# Nanobody mutations against a bacterial addiction module protein

Target, a bacterial addiction module protein: MAHLDWSHYPTNELKLVYSTLHAQLTLEPELMDSELMADLQTHLQKAAKADGVDVSTHSQWAAWLNDR

Starting nanobody (numbered sequentially, not by an antibody scheme): QVQLQESGGGLVQAGGSLRLSCAASGRILFIDNMGWYRQAPGKERELVATIDFFGLLLYADSVRGRFTIARDNAKNTVYLQMNSLNPEDTAVYYCNARISVDEDFILEKYWGQGTQVTVSS

The two are predicted to dock like this:
Amino acid sequence: MAHLDWSHYPTNELKLVYSTLHAQLTLEPELMDSELMADLQTHLQKAAKADGVDVSTHSQWAAWLNDR
Amino acid sequence: QVQLQESGGGLVQAGGSLRLSCAASGRILFIDNMGWYRQAPGKERELVATIDFFGLLLYADSVRGRFTIARDNAKNTVYLQMNSLNPEDTAVYYCNARISVDEDFILEKYWGQGTQVTVSS
Repeated sequence: MAHLDWSHYPTNELKLVYSTLHAQLTLEPELMDSELMADLQTHLQKAAKADGVDVSTHSQWAAWLNDR
Repeated sequence: QVQLQESGGGLVQAGGSLRLSCAASGRILFIDNMGWYRQAPGKERELVATIDFFGLLLYADSVRGRFTIARDNAKNTVYLQMNSLNPEDTAVYYCNARISVDEDFILEKYWGQGTQVTVSS
């Protein structure tokens, strides 16, 4: 599976895009199958881990995503 | 190595209730979403309900208000409480989850084997 290179975009922009699309899941359930959203989530979780976040902890992951 | 194991299916009369469970086991780093799809004979597989890691709920219109999905992150388990069942709910119900197994955080889809739910009139 090919992975996109997100690294030339600012992280806070990527958090905003991800959070916006995630909030639309109830209106656009096909987003659950989006390879683009999955790839973006993978990128953001790597970035959160590099910042010392335990992404398996819901409150830490959510707090990091909202810290813009 | 990751396995999804469904349980709780069976035969029930119309108006009755069933509770499905699905436990994920094996090497698991992160489970993003877990949920249920169903497939009746001669029909395409359709979404029933999902719950993601943040607790965001998604229900098919046909089950909204009758089915409730819940997730126990400590047990890597998802439940589907099915109330007010009718014969049109008869189908094989499949557990589905998106799971990362290592620190590359790549998510892959996993499916259970399915459990039969039969609702008699």

Every structure and every effect on binding described here is predicted by computation, not measured.

## Trial 1: F53G + F54P

In the nanobody's CDR2, Phe53 lies against target Thr57, His58 and Trp61 and hydrogen-bonds to His58 through its backbone, while Phe54 touches target His22, His58, Trp61, Ala62 and Leu65. What happens with glycine and proline in their place?

Prediction: The variant is a poorer predicted binder, so the starting design remains the incumbent, the best so far. No reliable bound structure emerges. Losing both rings probably uncovers a largely hydrophobic patch, and the new residues may also reshape the loop.

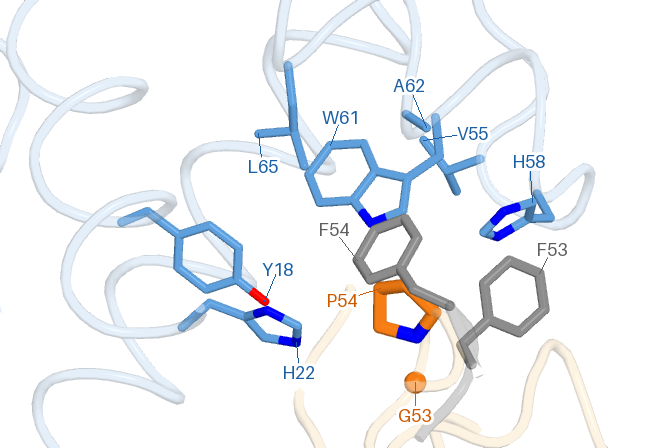
F53G + F54P overlaid on the earlier pose near target His22, His58 and Trp61, with old side chains gray, new ones orange and target residues blue. Throughout, dashed lines are the polar contacts of just the one model drawn; only those that persist from model to model count as bonds in the text.

## Trial 2: F54N

What if Phe54 alone, lying between target His22 and the helix bearing Trp61, becomes a small, polar asparagine?

Prediction: This too is a poorer predicted binder, and the incumbent stays. Its placement on the target is uncertain. In this background, the ring may supply contact that an amide cannot replace.

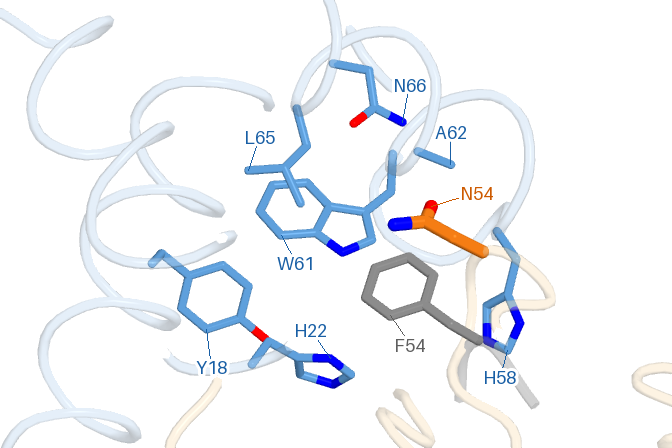
F54N beside target His22, His58, Trp61 and Leu65.

## Trial 3: T50D + D104N

Thr50 in CDR2 rests against target Met32, and Asp104 in CDR3 grazes target Thr42 and Lys46. What comes of adding a charge at the first and removing one at the second?

Prediction: The pair makes a poorer predicted binder and is dropped. No dependable pose is found. A carboxylate beside hydrophobic Met32 could be costly, but so could losing an acid near Lys46.

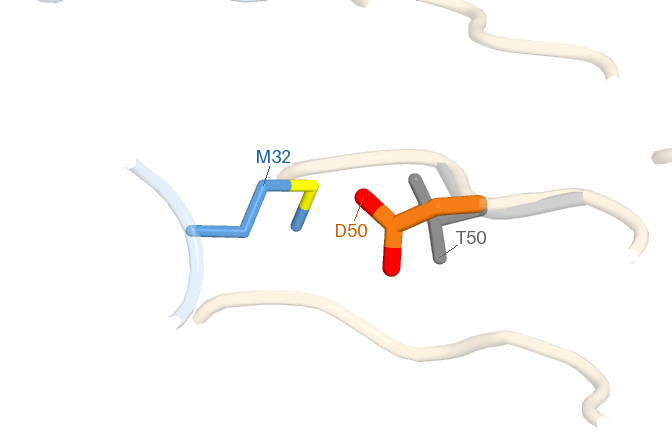
T50D overlaid on the earlier pose beside target Met32.

## Trial 4: D32N + F54N

Asp32 in CDR1 only brushes target Gln41, whereas Phe54 lies among target His22, His58, Trp61 and their neighbors. How do asparagines at both positions fare?

Prediction: The result is a better predicted binder and becomes the incumbent. Asn32 hydrogen-bonds to Gln41, and Asn54 touches and hydrogen-bonds to His58. Binder Tyr37 and Arg98 also gain polar links to target Asp33 and Glu35, respectively. Since F54N alone was unfavorable, D32N appears to make the difference, perhaps because a neutral amide suits Gln41 better than a charge does.

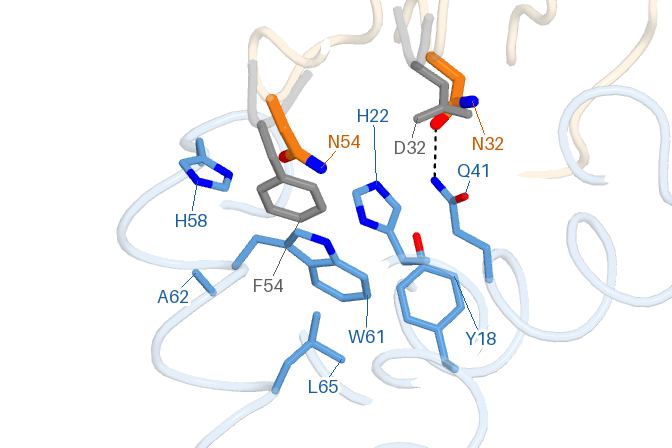
D32N + F54N with target Gln41, His22, His58 and Trp61.

## Trial 5: L29F + F53L

Leu29 in CDR1 has no lasting contact with the target, and Phe53 now leans on target Trp61. What if they exchange side chains?

Prediction: A far poorer predicted binder results, and the incumbent stands. The complex cannot be modelled with confidence. Leucine may be a weak substitute for a flat ring against tryptophan, though L29F could also be responsible.

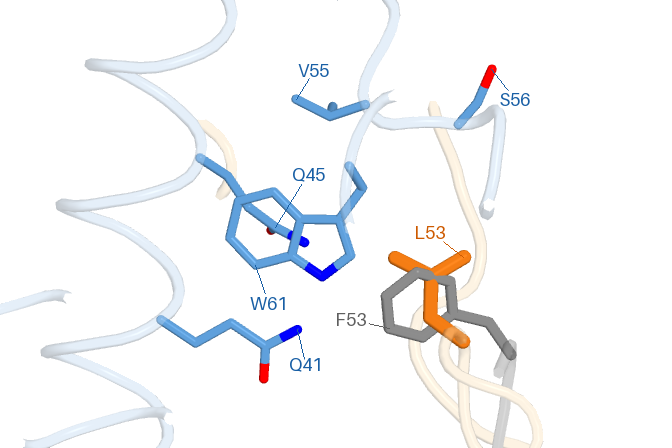
F53L near target Gln45, Val55 and Trp61.

## Trial 6: D52Y

Asp52 in CDR2 hydrogen-bonds to target His22. What does a large aromatic residue do here?

Prediction: It yields a far better predicted binder, and D52Y joins D32N + F54N in the incumbent. Tyr52 lies against both His22 and target Leu25, suggesting that covering this helix face is worth more than the original hydrogen bond.

The interface also shifts. The backbone of binder Ile31 bonds to target His58 and framework Leu47 meets target Met32, while the recently gained links from binder Tyr37 and Arg98 disappear.

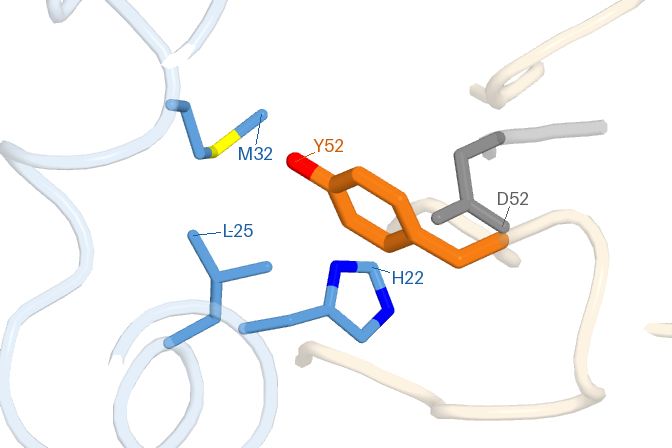
D52Y beside target His22, Leu25 and Met32.

## Trial 7: L56H

Leu56 in CDR2 nestles against target His22, Leu25 and Thr26. How does histidine compare?

Prediction: With histidine, the nanobody is a far poorer predicted binder, so Leu56 is kept. No trustworthy pose is obtained. A rigid, polar ring probably fits this surface less well than leucine's nonpolar branch.

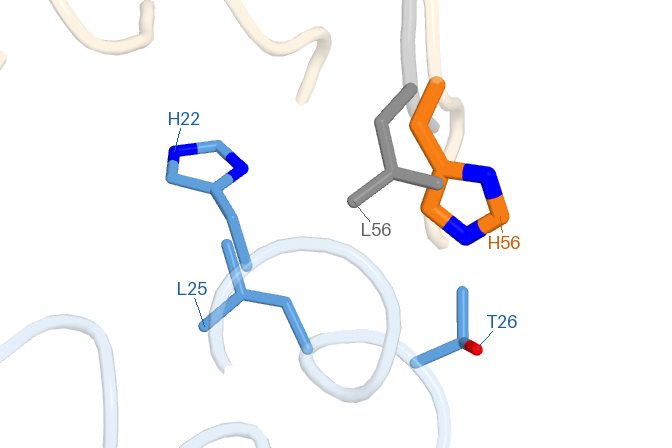
L56H beside target His22, Leu25 and Thr26.

## Trial 8: L56V

What if the same Leu56, facing target His22, Leu25 and Thr26, becomes valine, still nonpolar but one carbon shorter?

Prediction: Valine gives a poorer predicted binder and is not retained. It only skims His22 and Thr26 and no longer reaches Leu25, and binder Arg98 loses its salt bridge to target Asp33. Together with the histidine result, this suggests that position 56 needs both reach and hydrophobicity.

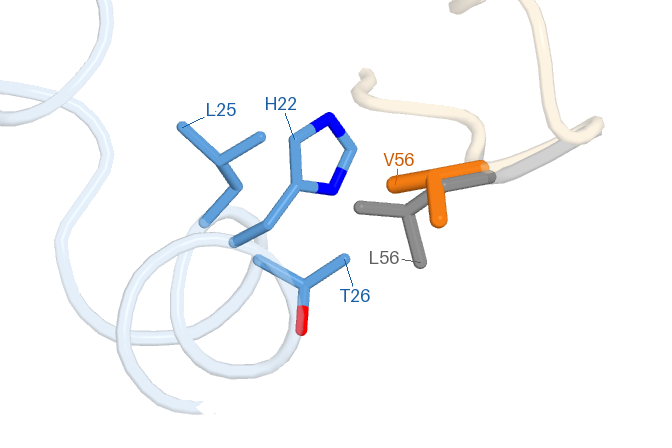
L56V beside target His22, Leu25 and Thr26.

## Trial 9: F105L

Phe105 in CDR3 spans target Thr42, Gln45, Lys46, Lys49 and Val55, and its backbone hydrogen-bonds to Thr42. What changes with leucine?

Prediction: The variant is a comparable predicted binder, and the incumbent keeps Phe105. Leu105 preserves the backbone bond and the contacts with Gln45, Lys46 and Val55. Elsewhere, binder Leu107 meets target Gln41, and binder Arg98 trades target Asp33 for Glu35. A sizeable nonpolar side chain seems sufficient here, even without a ring.

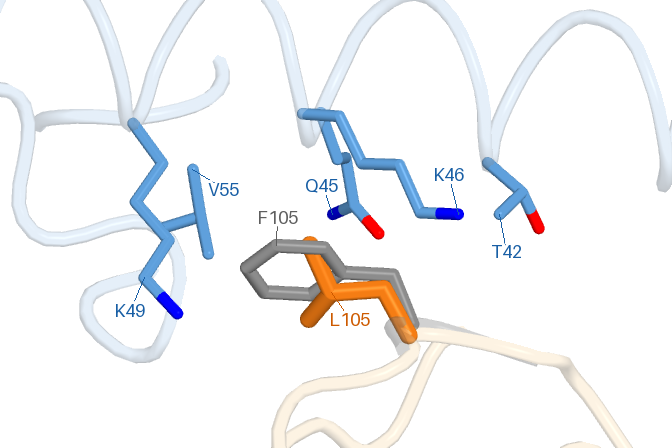
F105L among target Thr42, Gln45, Lys46, Lys49 and Val55.

## Trial 10: L58V + R98I

Leu58 in CDR2 covers target Leu25, Thr26 and Met32. Arg98 in CDR3 hydrogen-bonds to the Met32 backbone and forms a salt bridge with target Asp33. What follows from valine and isoleucine at these positions?

Prediction: This combination is a far poorer predicted binder and is set aside. Val58 keeps no persistent contact, and Ile98 touches Leu25 but cannot make arginine's polar bonds. Either loss could explain the decline.

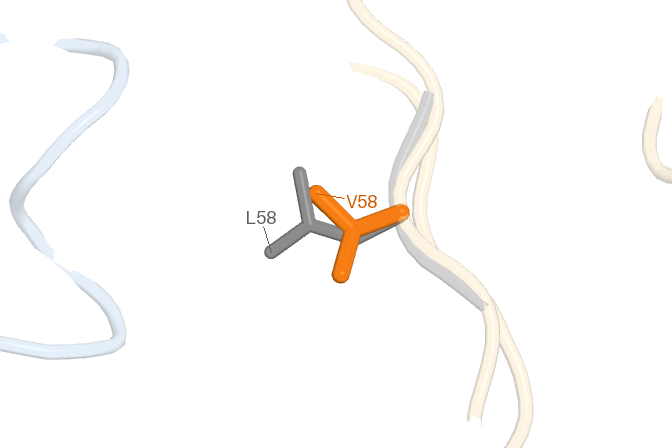
L58V with the old binder overlaid on the new pose, where no target residue is close enough to be drawn.

## Trial 11: N54L + L58I

In the incumbent, Asn54 only grazes target His22, while Leu58 sits on target Leu25, Thr26 and Met32. How do leucine and isoleucine perform in their place?

Prediction: They make a far poorer predicted binder, and neither is carried forward. Leu54 contacts His22 and target Ala62, and Ile58 keeps leucine's partners, so the local contacts do not explain the drop. More distant losses may matter: binder Phe30 leaves target Gln45, and binder Arg98 parts from target Asp33.

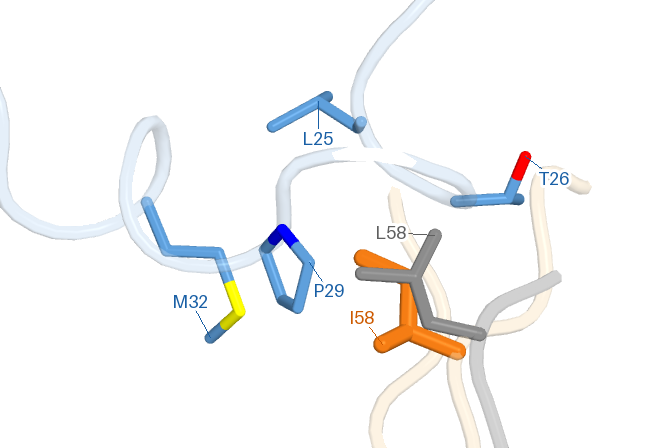
L58I near target Leu25, Thr26, Pro29 and Met32.

## Trial 12: N54T + I106T

Asn54 has only a glancing contact with target His22, as does CDR3 Ile106 with target Thr42. What is the effect of threonine at both?

Prediction: The incumbent holds, as this is a poorer predicted binder. Thr54 hydrogen-bonds to His22 and touches target His58, and Thr106 remains marginal. However, binder Phe30 slides from target Gln45, Val55 and His58 to Ser56, which may outweigh the new bond.

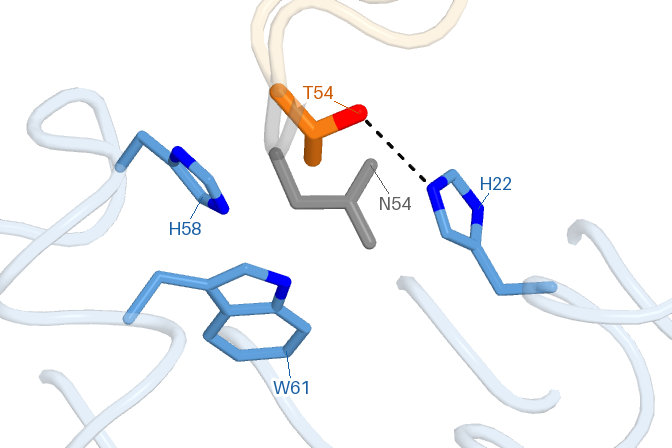
N54T beside target His22, His58 and Trp61.

## Trial 13: L29F + L58I

Leu29 now brushes target Ser56, and Leu58 lies against target Leu25, Thr26 and Met32. What if the first gains a ring and the second becomes isoleucine?

Prediction: The outcome is a far poorer predicted binder, which is discarded. Phe29 finds no stable partner and Ile58 retains the same contacts, but binder Phe30 loses target Val55, His58 and Trp61. A bulkier neighbor may displace Phe30. Each mutation has appeared in another unfavorable pair, but neither has been tested alone.

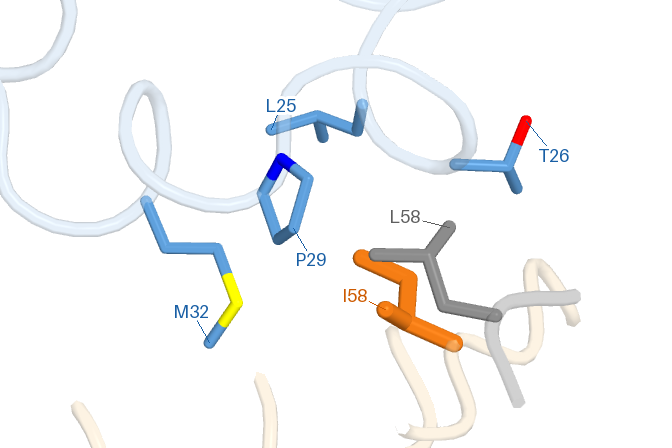
L58I beside target Leu25, Thr26, Pro29 and Met32.

## Trial 14: E103Y

Glu103 in CDR3 lies alongside target Lys49 and forms a salt bridge with it. How does tyrosine fare there?

Prediction: Tyrosine makes the nanobody a far poorer predicted binder, so Glu103 stays. No convincing bound arrangement is found. The likely cause is the lost charge pairing with Lys49, although the ring's bulk may contribute.

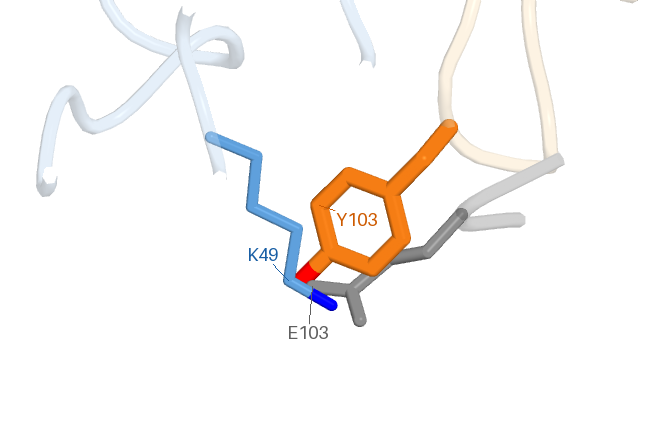
E103Y overlaid on the earlier pose beside target Lys49.

## Trial 15: N33L + F105Y

Asn33 in CDR1 lightly touches target Met32, and Phe105 occupies the site around target Thr42, Gln45, Lys46, Lys49 and Val55. What happens with leucine at the first and tyrosine at the second?

Prediction: The double mutant is a far poorer predicted binder and is not adopted. Leu33 still hardly meets Met32, and Tyr105 keeps all of phenylalanine's contacts, so neither site reveals the cause. CDR2 may sit less snugly, since binder Leu56 loses target His22 and binder Leu58 loses target Leu25.

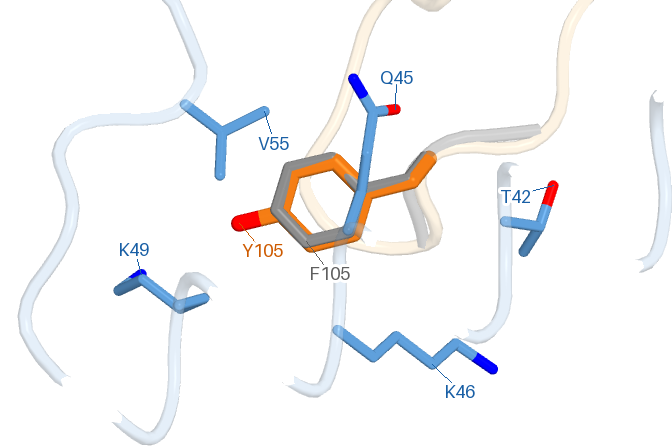
F105Y among target Thr42, Gln45, Lys46, Lys49 and Val55.

## Trial 16: F53A

Phe53 in the incumbent touches target His22, His58, Trp61 and Leu65. What if it is trimmed to alanine?

Prediction: The trimmed nanobody is a far poorer predicted binder, and Phe53 is retained. Its position on the target cannot be established. This single mutation suggests that the ring anchors CDR2 on a patch too broad for a methyl group to cover.

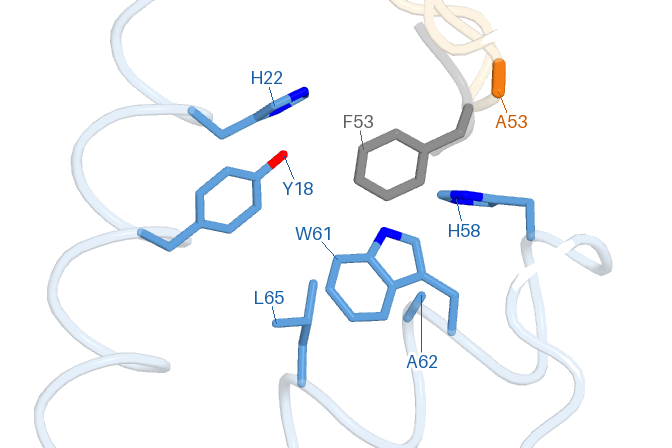
F53A near target His22, His58, Trp61 and Leu65.

## The final design: D32N + D52Y + F54N

The best design overall comes from trial 6. It is a far better predicted binder than the starting nanobody, and its interface is modelled with confidence.

Final sequence: QVQLQESGGGLVQAGGSLRLSCAASGRILFINNMGWYRQAPGKERELVATIYFNGLLLYADSVRGRFTIARDNAKNTVYLQMNSLNPEDTAVYYCNARISVDEDFILEKYWGQGTQVTVSS

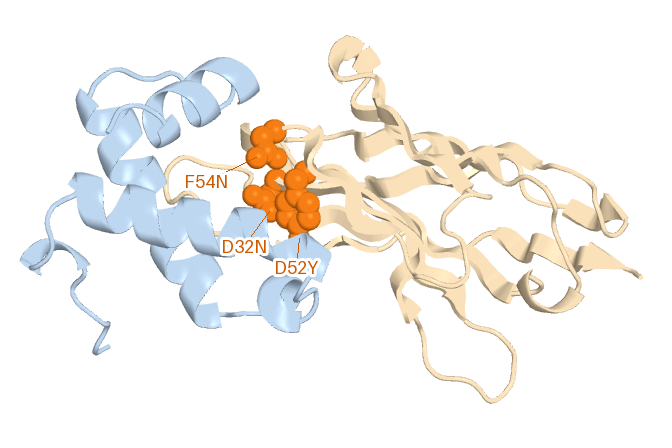
The final complex, with the target pale blue, the binder pale orange and the side chains of D32N + D52Y + F54N as orange spheres.

## What does this target want from a binder?

The predictions favor an aromatic and aliphatic CDR2. Tyr52 covers target His22 and Leu25, Phe53 covers the patch around target Trp61, and leucines at binder positions 56 and 58 together span target His22, Leu25, Thr26 and Met32. Position 54 can be small and polar when Asn32 is present.

In CDR1, they favor neutral Asn32 facing target Gln41, with Phe30 seated against target Gln45, Val55, His58 and Trp61. In CDR3, they favor an acid at 103 for target Lys49 and phenylalanine or leucine at 105. Arg98 and Lys109 of the binder both pair with target Asp33 and seem worth keeping, though neither was changed alone.

The predictions argue against shrinking Phe53, shortening Leu56 or making it polar, and trading Glu103 for an uncharged ring. L29F and replacements of Leu58 also warrant caution, although they were seen only in pairs. Finally, an extra local contact is no guarantee of better predicted binding when Phe30 or the CDR2 leucines lose their partners.